# Editing a nanobody against the toxin RelE1

RelE1 is a bacterial toxin from Pseudomonadota.

Target sequence: MHRVLFTERARADLDRLHAFLDAKSPRAAKRAVQRIIEGIDLLALFPRSGVIVKGDLRNAFIRFGHSRYVVRYKIDADTVLITRIWHGKEARK

Starting nanobody sequence: QVQLQESGGGLVQAGGSLRLSCTVSGRTENAILSGWFRQAAGKGREFVAAMNIGSGSTYHTDSVKGRFTISKDSAKNTMYLQMNSLKPEDTAVYYCAHNLLIRSGGIMLRDWNWGQGTQVTVSS

Co-folded model of the target and the binder:
């Protein structure tokens, strides 16, 4: 069983994604962040559910309407460390 | 502060049923998942079932699928675990939990807030 920790970059990523949607629809921004956090909480329950990307890094995919968010993370003992979060149409590696 | 209290544990024969209750007091504004975990003697705490508080979507570990059902009564701030077809290997202390957001300085953390636990014992 795992706790979740966000890096400073991951926290900033989440704030950026929220701010982008909030400018268009505060309700959509709130719902998107809630869906992303639910997906992240599920990683604490099922930490190996993401796709292995490189070394110990994994990607999890979170759907929200017609959009897909990607959460990059790794497992460090009893911690799921969230390193990056982005929208599926952004170029991110 | 969020406080969780489990009830409904006890001794039951294999094949029997129990319903666990979890009462929540305090603010749960940042809670998205709530659920049940269990800890058998000499073992680590393991996931049993969870629910998204808003959408009602549920998740179960494979060993309890089809036997256990998680539900809630929002009017009573109560979450339930209906346990059917119980087996001796279901014997454990059962805990309810919320996964909460913790912000402290520049650190952002999600961690489980636990109840006190209730013993479930399934005899063969």
């Amino acid at each position: 069983m795992h706790r979740v920790l966000f890096t400073e970059r991951a926290r900033a990523d989440l704030d950026r994604l929220h701010a982008f949607l909030d400018a268009k629809s505060p309700r959509a921004a709130k719902r998107a962040v809630q869906r992303i956090i639910e997906g992240i909480d599920l990683l604490a329950l099922f930490p190996r559910s993401g796709v292995i990307v490189k070394g110990d890094l994994r990607n999890a995919f979170i759907r929200f309407g017609h959009s897909r968010y990607v959460v990059r993370y790794k497992i460090d003992a009893d911690t799921v460390l969230i390193t990056r979060i982005w929208h599926g149409k952004e170029a991110r590696k | 502060q969020v406080q969780l209290q489990e009830s409904g544990g006890g001794l039951v024969q294999a094949g029997g049923s129990l319903r666990l209750s979890c009462t929540v007091s305090g603010r749960t504004e940042n809670a998205i998942l709530s659920g049940w975990f269990r800890q058998a003697a000499g073992k680590g705490r393991e996931f049993v079932a969870a629910m998204n508080i808003g959408s009602g979507s549920t998740y179960h570990t494979d060993s309890v699928k089809g036997r256990f059902t998680i539900s809630k009564d929002s009017a009573k701030n109560t979450m339930y675990l209906q346990m059917n077809s119980l087996k001796p290997e279901d014997t454990a202390v059962y805990y309810c939990a919320h996964n909460l957001l913790i912000r402290s300085g520049g650190i952002m953390l999600r961690d489980w807030n636990w109840g006190q636990g209730t013993q479930v014992t399934v005899s063969s």

The target site combines an N-terminal strand (R3 to F6), nearby M1 and R11, and a helical face where acidic E38 and D41 adjoin hydrophobic I37, L42 and L45. The nanobody meets it with all three CDR loops and part of its framework. Numbering is sequential along each chain rather than by an antibody scheme. All structures and binding changes here are computed predictions, not measurements.

1. Predicted binding for R103Y, in CDR3, seems level with the parent, the best design so far. Arginine and tyrosine alike only graze target R11, which suggests that neither contributes much. The edit is not kept.

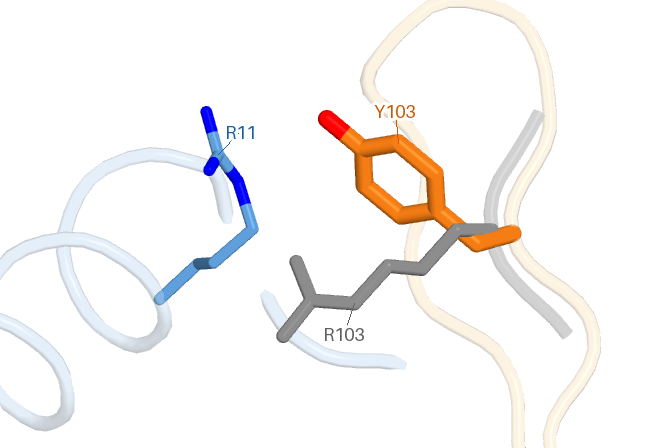
R103Y beside target R11, with the old side chain gray, the new one orange and the target blue. Here and below, any dashes link polar atoms that lie close in one sampled model; some don't hold up in repeat predictions, and the text doesn't count them.

2. N52F with Y59V, both in CDR2, gives the predicted advantage to the parent, which stays. Both original residues hydrogen-bond to target E38. F52 instead packs against target E38 and L42, while V59 trades target L42 for F46. The new packing apparently does not repay what is lost, though the edits cannot be judged separately.

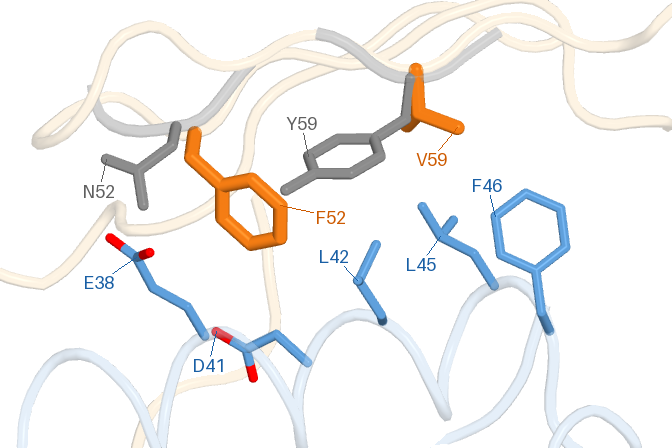
N52F and Y59V with target E38, L42 and F46.

3. Here R110F, in CDR3, sharply lowers predicted binding and is dropped. The arginine pairs its backbone with target V4, lies against V4, F6 and I37, and forms a salt bridge with D41. The variant has no reliable placement; a rigid ring may fit poorly where a flexible chain lay.

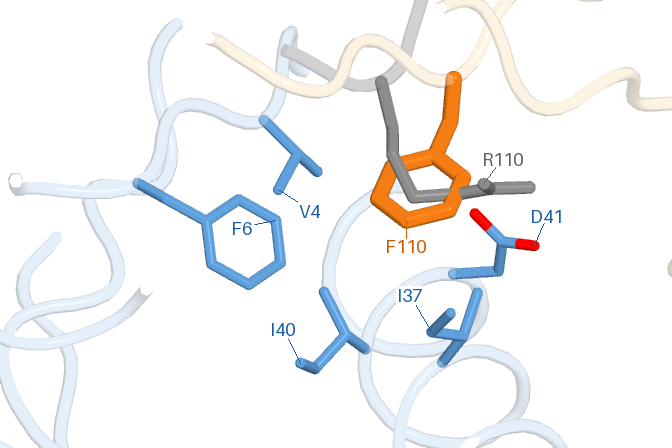
R110F with target V4, F6, I37 and D41.

4. Modelled binding for L33V, in CDR1, seems lower than for the parent. Valine still touches target D41 and L42, but binder I32 loses target Q34 and binder Y59 loses its hydrogen bond to target E38. The shorter, branched side chain may unsettle its neighbours. Leucine stays.

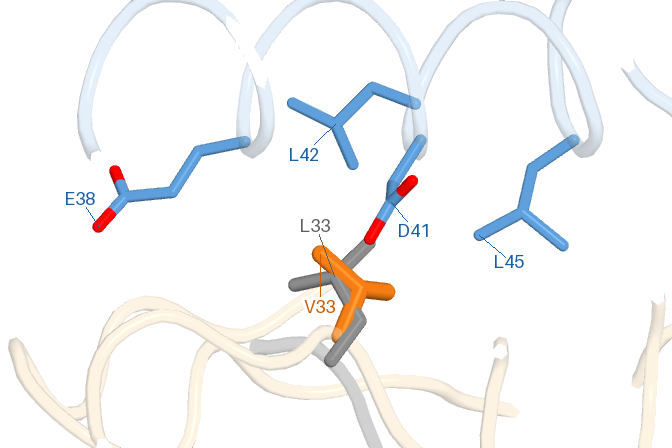
L33V with target E38, D41, L42 and L45.

5. W112F, in CDR3, leaves a large predicted advantage with the parent. Tryptophan rests on target M1 and L45, whereas the variant cannot be positioned with confidence. This hydrophobic patch probably needs the larger ring, which is retained.

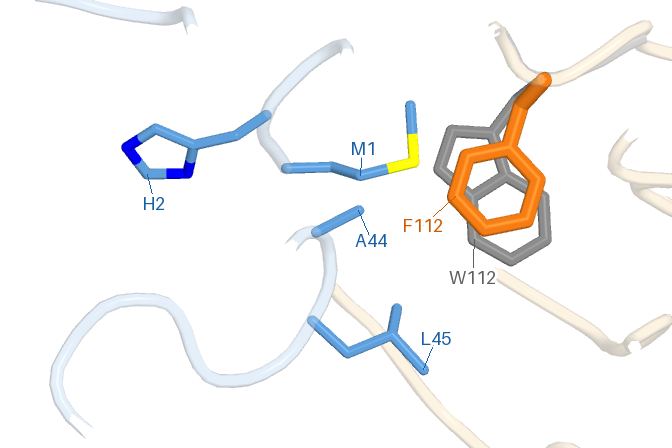
W112F with target M1, H2, A44 and L45.

6. Here N99G and L109F, both in CDR3, lower computed binding. Glycine gives up the asparagine's contact with target D41, and phenylalanine keeps target L5 but loses R3. Either loss could matter, and neither edit is kept.

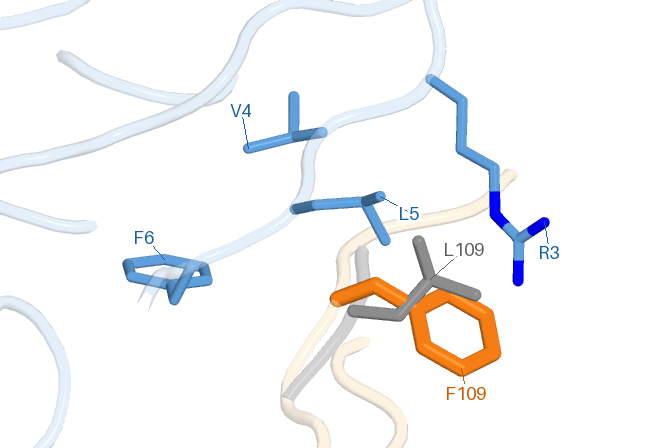
L109F beside target R3 to F6.

7. Predicted binding for G54I with S55R, in CDR2, seems higher than for the parent. Neither original residue contacts the target steadily. R55 now forms a salt bridge with target E38 and lies against target R35 despite their like charges, while I54 brushes target Q34. The added reach onto the helix plausibly helps, and both edits carry forward.

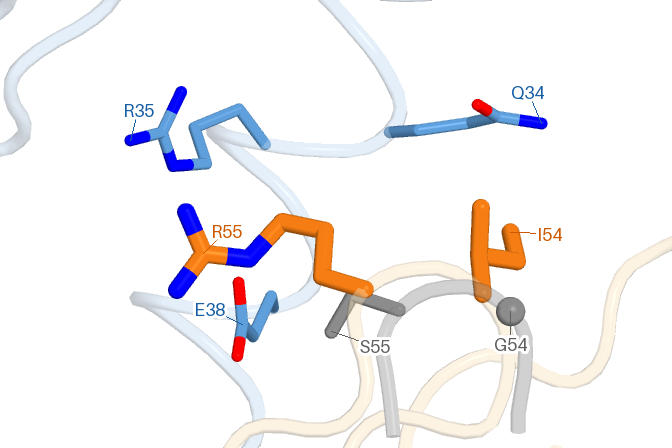
G54I and S55R with target Q34, R35 and E38.

8. Comparing L33D with the new parent, the prediction strongly favors the parent. Leucine packs against target D41 and L42; the variant finds no dependable pose. Aspartate would put a negative charge beside an acid and a hydrophobic side chain, a likely mismatch. It is discarded.

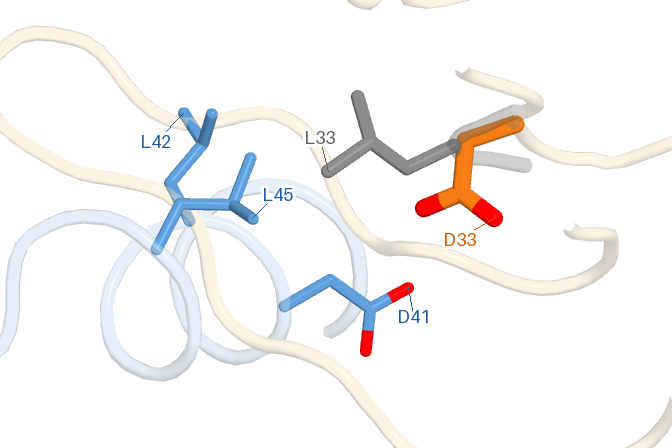
L33D laid onto the parent's pose, with target D41, L42 and L45.

9. Here R110A greatly lowers expected binding. Alanine scarcely reaches target D41, and the salt bridge, the backbone pairing with target V4 and the packing on F6 and I37 all disappear. The position seems to need enough side chain to span strand and helix, so arginine remains.

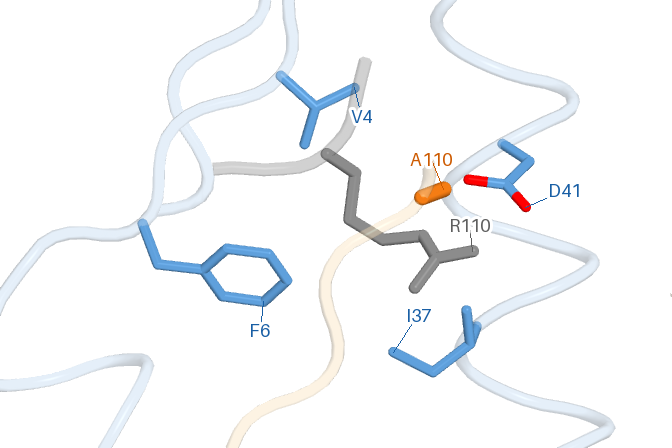
R110A with target V4, F6, I37 and D41.

10. Computed binding for R103E with M108D, in CDR3, seems far lower than for the parent. R103 sits near target R11, while M108 pairs its backbone with target F6 and packs against F6 and R11. Acids might seem to suit that target arginine, yet no trustworthy pose emerges. Losing the methionine's packing is one possible cause. Both edits are dropped.

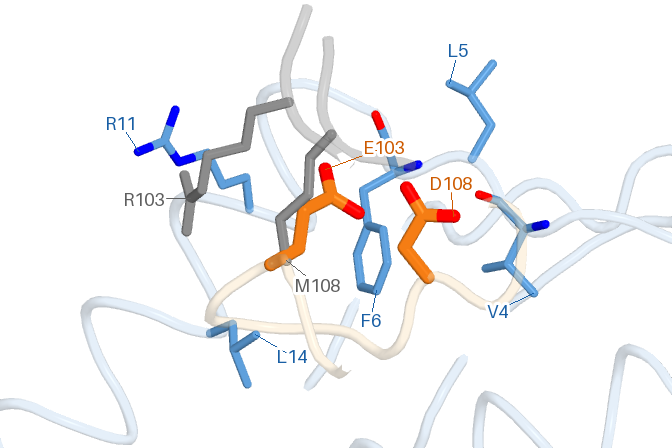
R103E and M108D laid onto the parent's pose, with target F6, R11 and L14.

11. I32T, in CDR1, takes the predicted advantage over the parent. Isoleucine lies against target Q34, I37 and E38. Threonine keeps the E38 contact and hydrogen-bonds to target D41, suggesting that a small hydroxyl suits this acidic stretch. Binder L33, I54 and Y59 also gain packing, although Y59 loses its hydrogen bond to target E38. The edit carries forward.

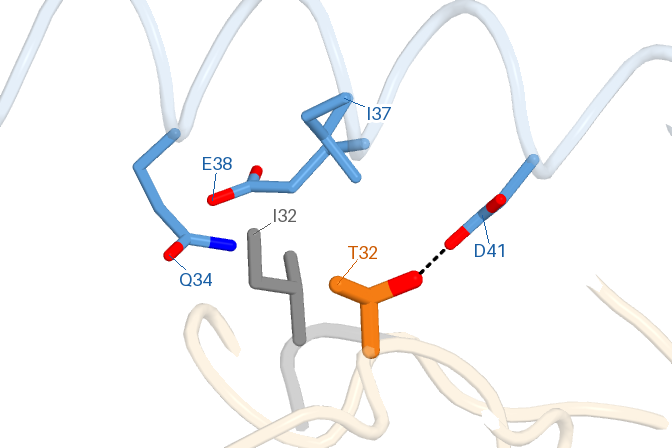
I32T with target Q34, I37, E38 and D41.

12. Here N99L markedly raises predicted binding and joins the parent. A hydrogen bond to target D41 gives way to packing on the same residue. Further along CDR3, S104 gains a backbone hydrogen bond to target R11 and I107 meets target L5, so the benefit may lie in a better-seated loop.

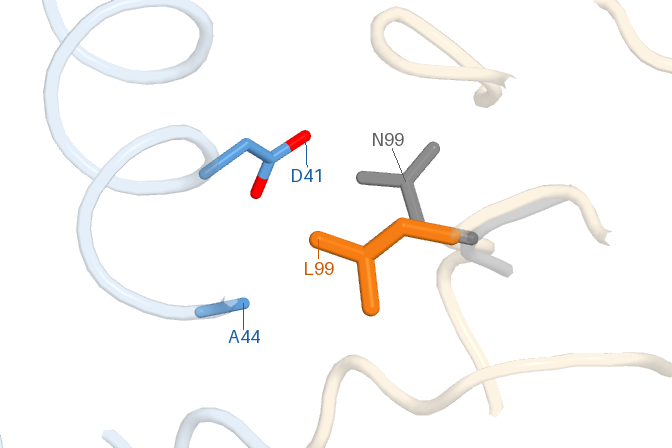
N99L with target D41 and A44.

13. Modelled binding for L99N with M108L seems much lower than for the parent, which stays. L108 preserves the methionine's contacts with target F6 and R11. N99 regains its hydrogen bond to target D41, and binder S104 loses its bond to target R11. Design 12 points to the reversal at position 99 as the likely cause, though M108L is not tested alone.

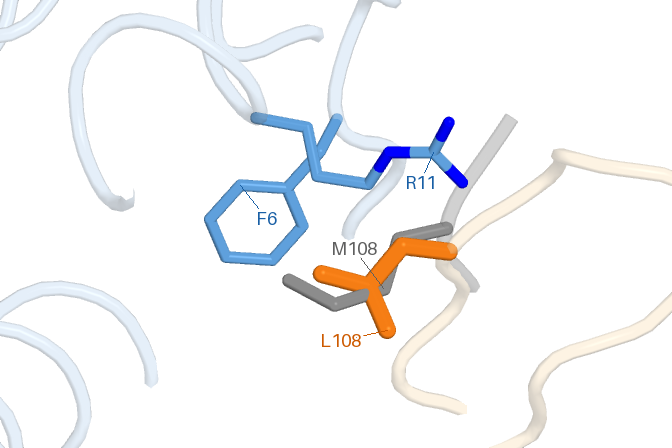
M108L with target F6 and R11.

14. I54R against the parent is a predicted tie. Arginine keeps the contact with target Q34 and replaces packing on E38 with a salt bridge, but binder N52 and R55 lose their own bonds to that acid. The loop appears merely to exchange partners, and isoleucine is retained.

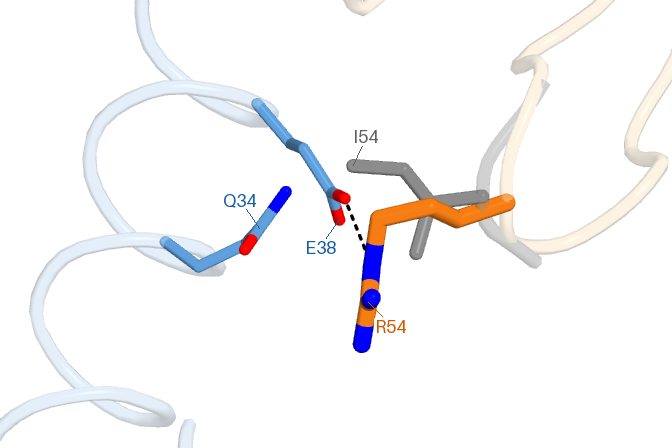
I54R with target Q34 and E38.

15. Here M108D with R110Q steeply lowers computed binding. D108 gains a salt bridge with target R11, and Q110 hydrogen-bonds to target D41 in place of the old salt bridge. However, the backbone pairings with target F6 and V4 vanish, as does position 110's hydrophobic packing. Polar contacts seem a poor substitute for this grip, and the pair is rejected.

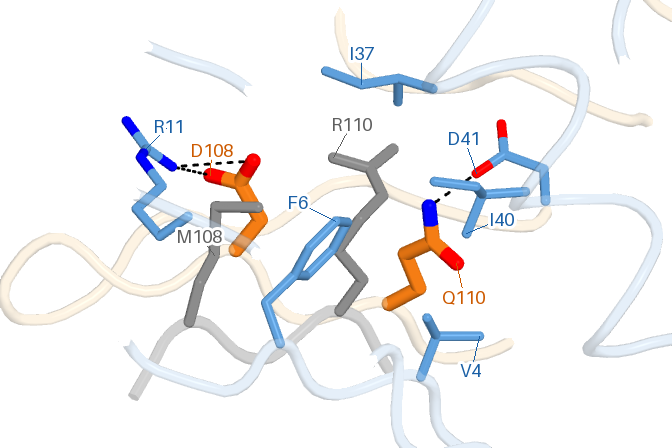
M108D and R110Q with target V4, F6, R11 and D41.

16. Expected binding for N52R seems level with the parent. The hydrogen bond to target E38 now goes to its backbone, and no salt bridge forms. The added charge apparently brings little, so asparagine stays.

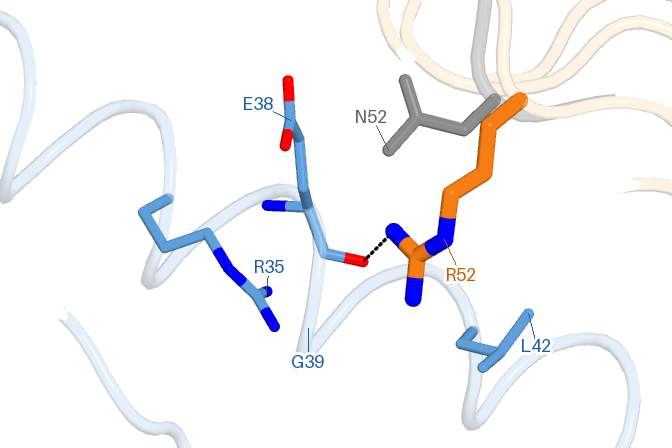
N52R with target R35, E38, G39 and L42.

17. I54T with R55N ties with the parent in predicted binding and is not kept. N55 loses the arginine's contacts with target R35 and E38, while T54 hydrogen-bonds to E38 instead of packing against it and Q34. One polar contact with this acid may stand in for another.

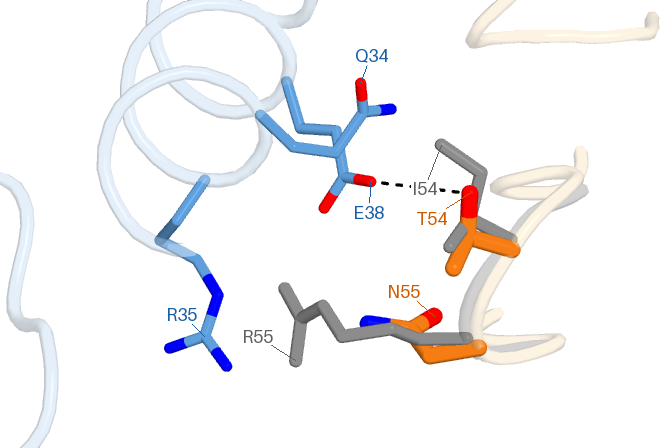
I54T and R55N with target Q34, R35 and E38.

18. Here N52L with R110L keeps predicted binding steady. L52 swaps a hydrogen bond to target E38 for packing on E38 and D41. L110 loses the salt bridge to target D41 but keeps the backbone pairing with V4 and packs against V4, F6 and I40. At least alongside L52, pairing and aliphatic bulk seem to matter more than charge. The parent stands.

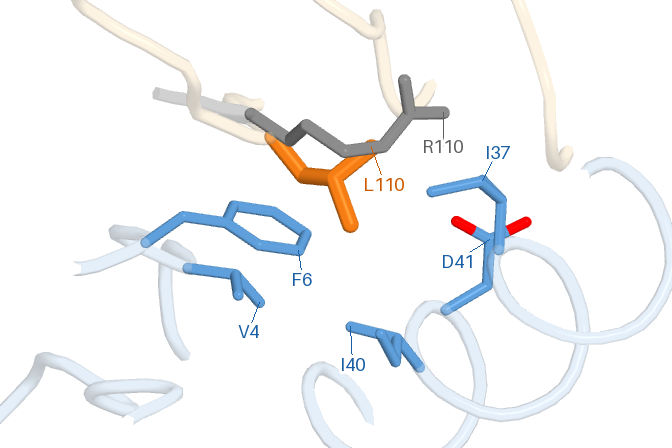
R110L with target V4, F6, I37, I40 and D41.

The best design is design 12, which carries I32T, G54I, S55R and N99L. Its interface is confidently modelled, and its predicted binding is far better than that of the starting nanobody.

Final sequence: QVQLQESGGGLVQAGGSLRLSCTVSGRTENATLSGWFRQAAGKGREFVAAMNIIRGSTYHTDSVKGRFTISKDSAKNTMYLQMNSLKPEDTAVYYCAHLLLIRSGGIMLRDWNWGQGTQVTVSS

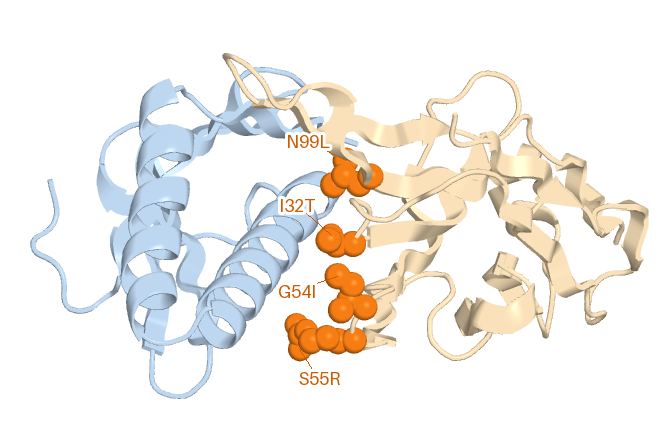
The final complex, with the target pale blue, the binder pale orange and the changed side chains as orange spheres.

The predictions favor a binder whose CDR3 pairs with the target strand, joining binder positions 108 and 110 to target F6 and V4 through the backbone. Methionine suits 108, and 110 takes arginine or, together with N52L, leucine. Tryptophan at 112 covers target M1 and L45, supported by framework aromatics, while leucines at 33 and 99 pack against the helix. The target's acids are well served by threonine at 32 for D41 and by a polar CDR2 partner for E38, where several arrangements do about equally well.

The predictions disfavor smaller side chains at binder positions 33 and 112, an acid at 33, alanine or phenylalanine at 110, and the tested combinations that put aspartate at 108. On this target, a new salt bridge is not expected to make up for lost backbone pairing and packing.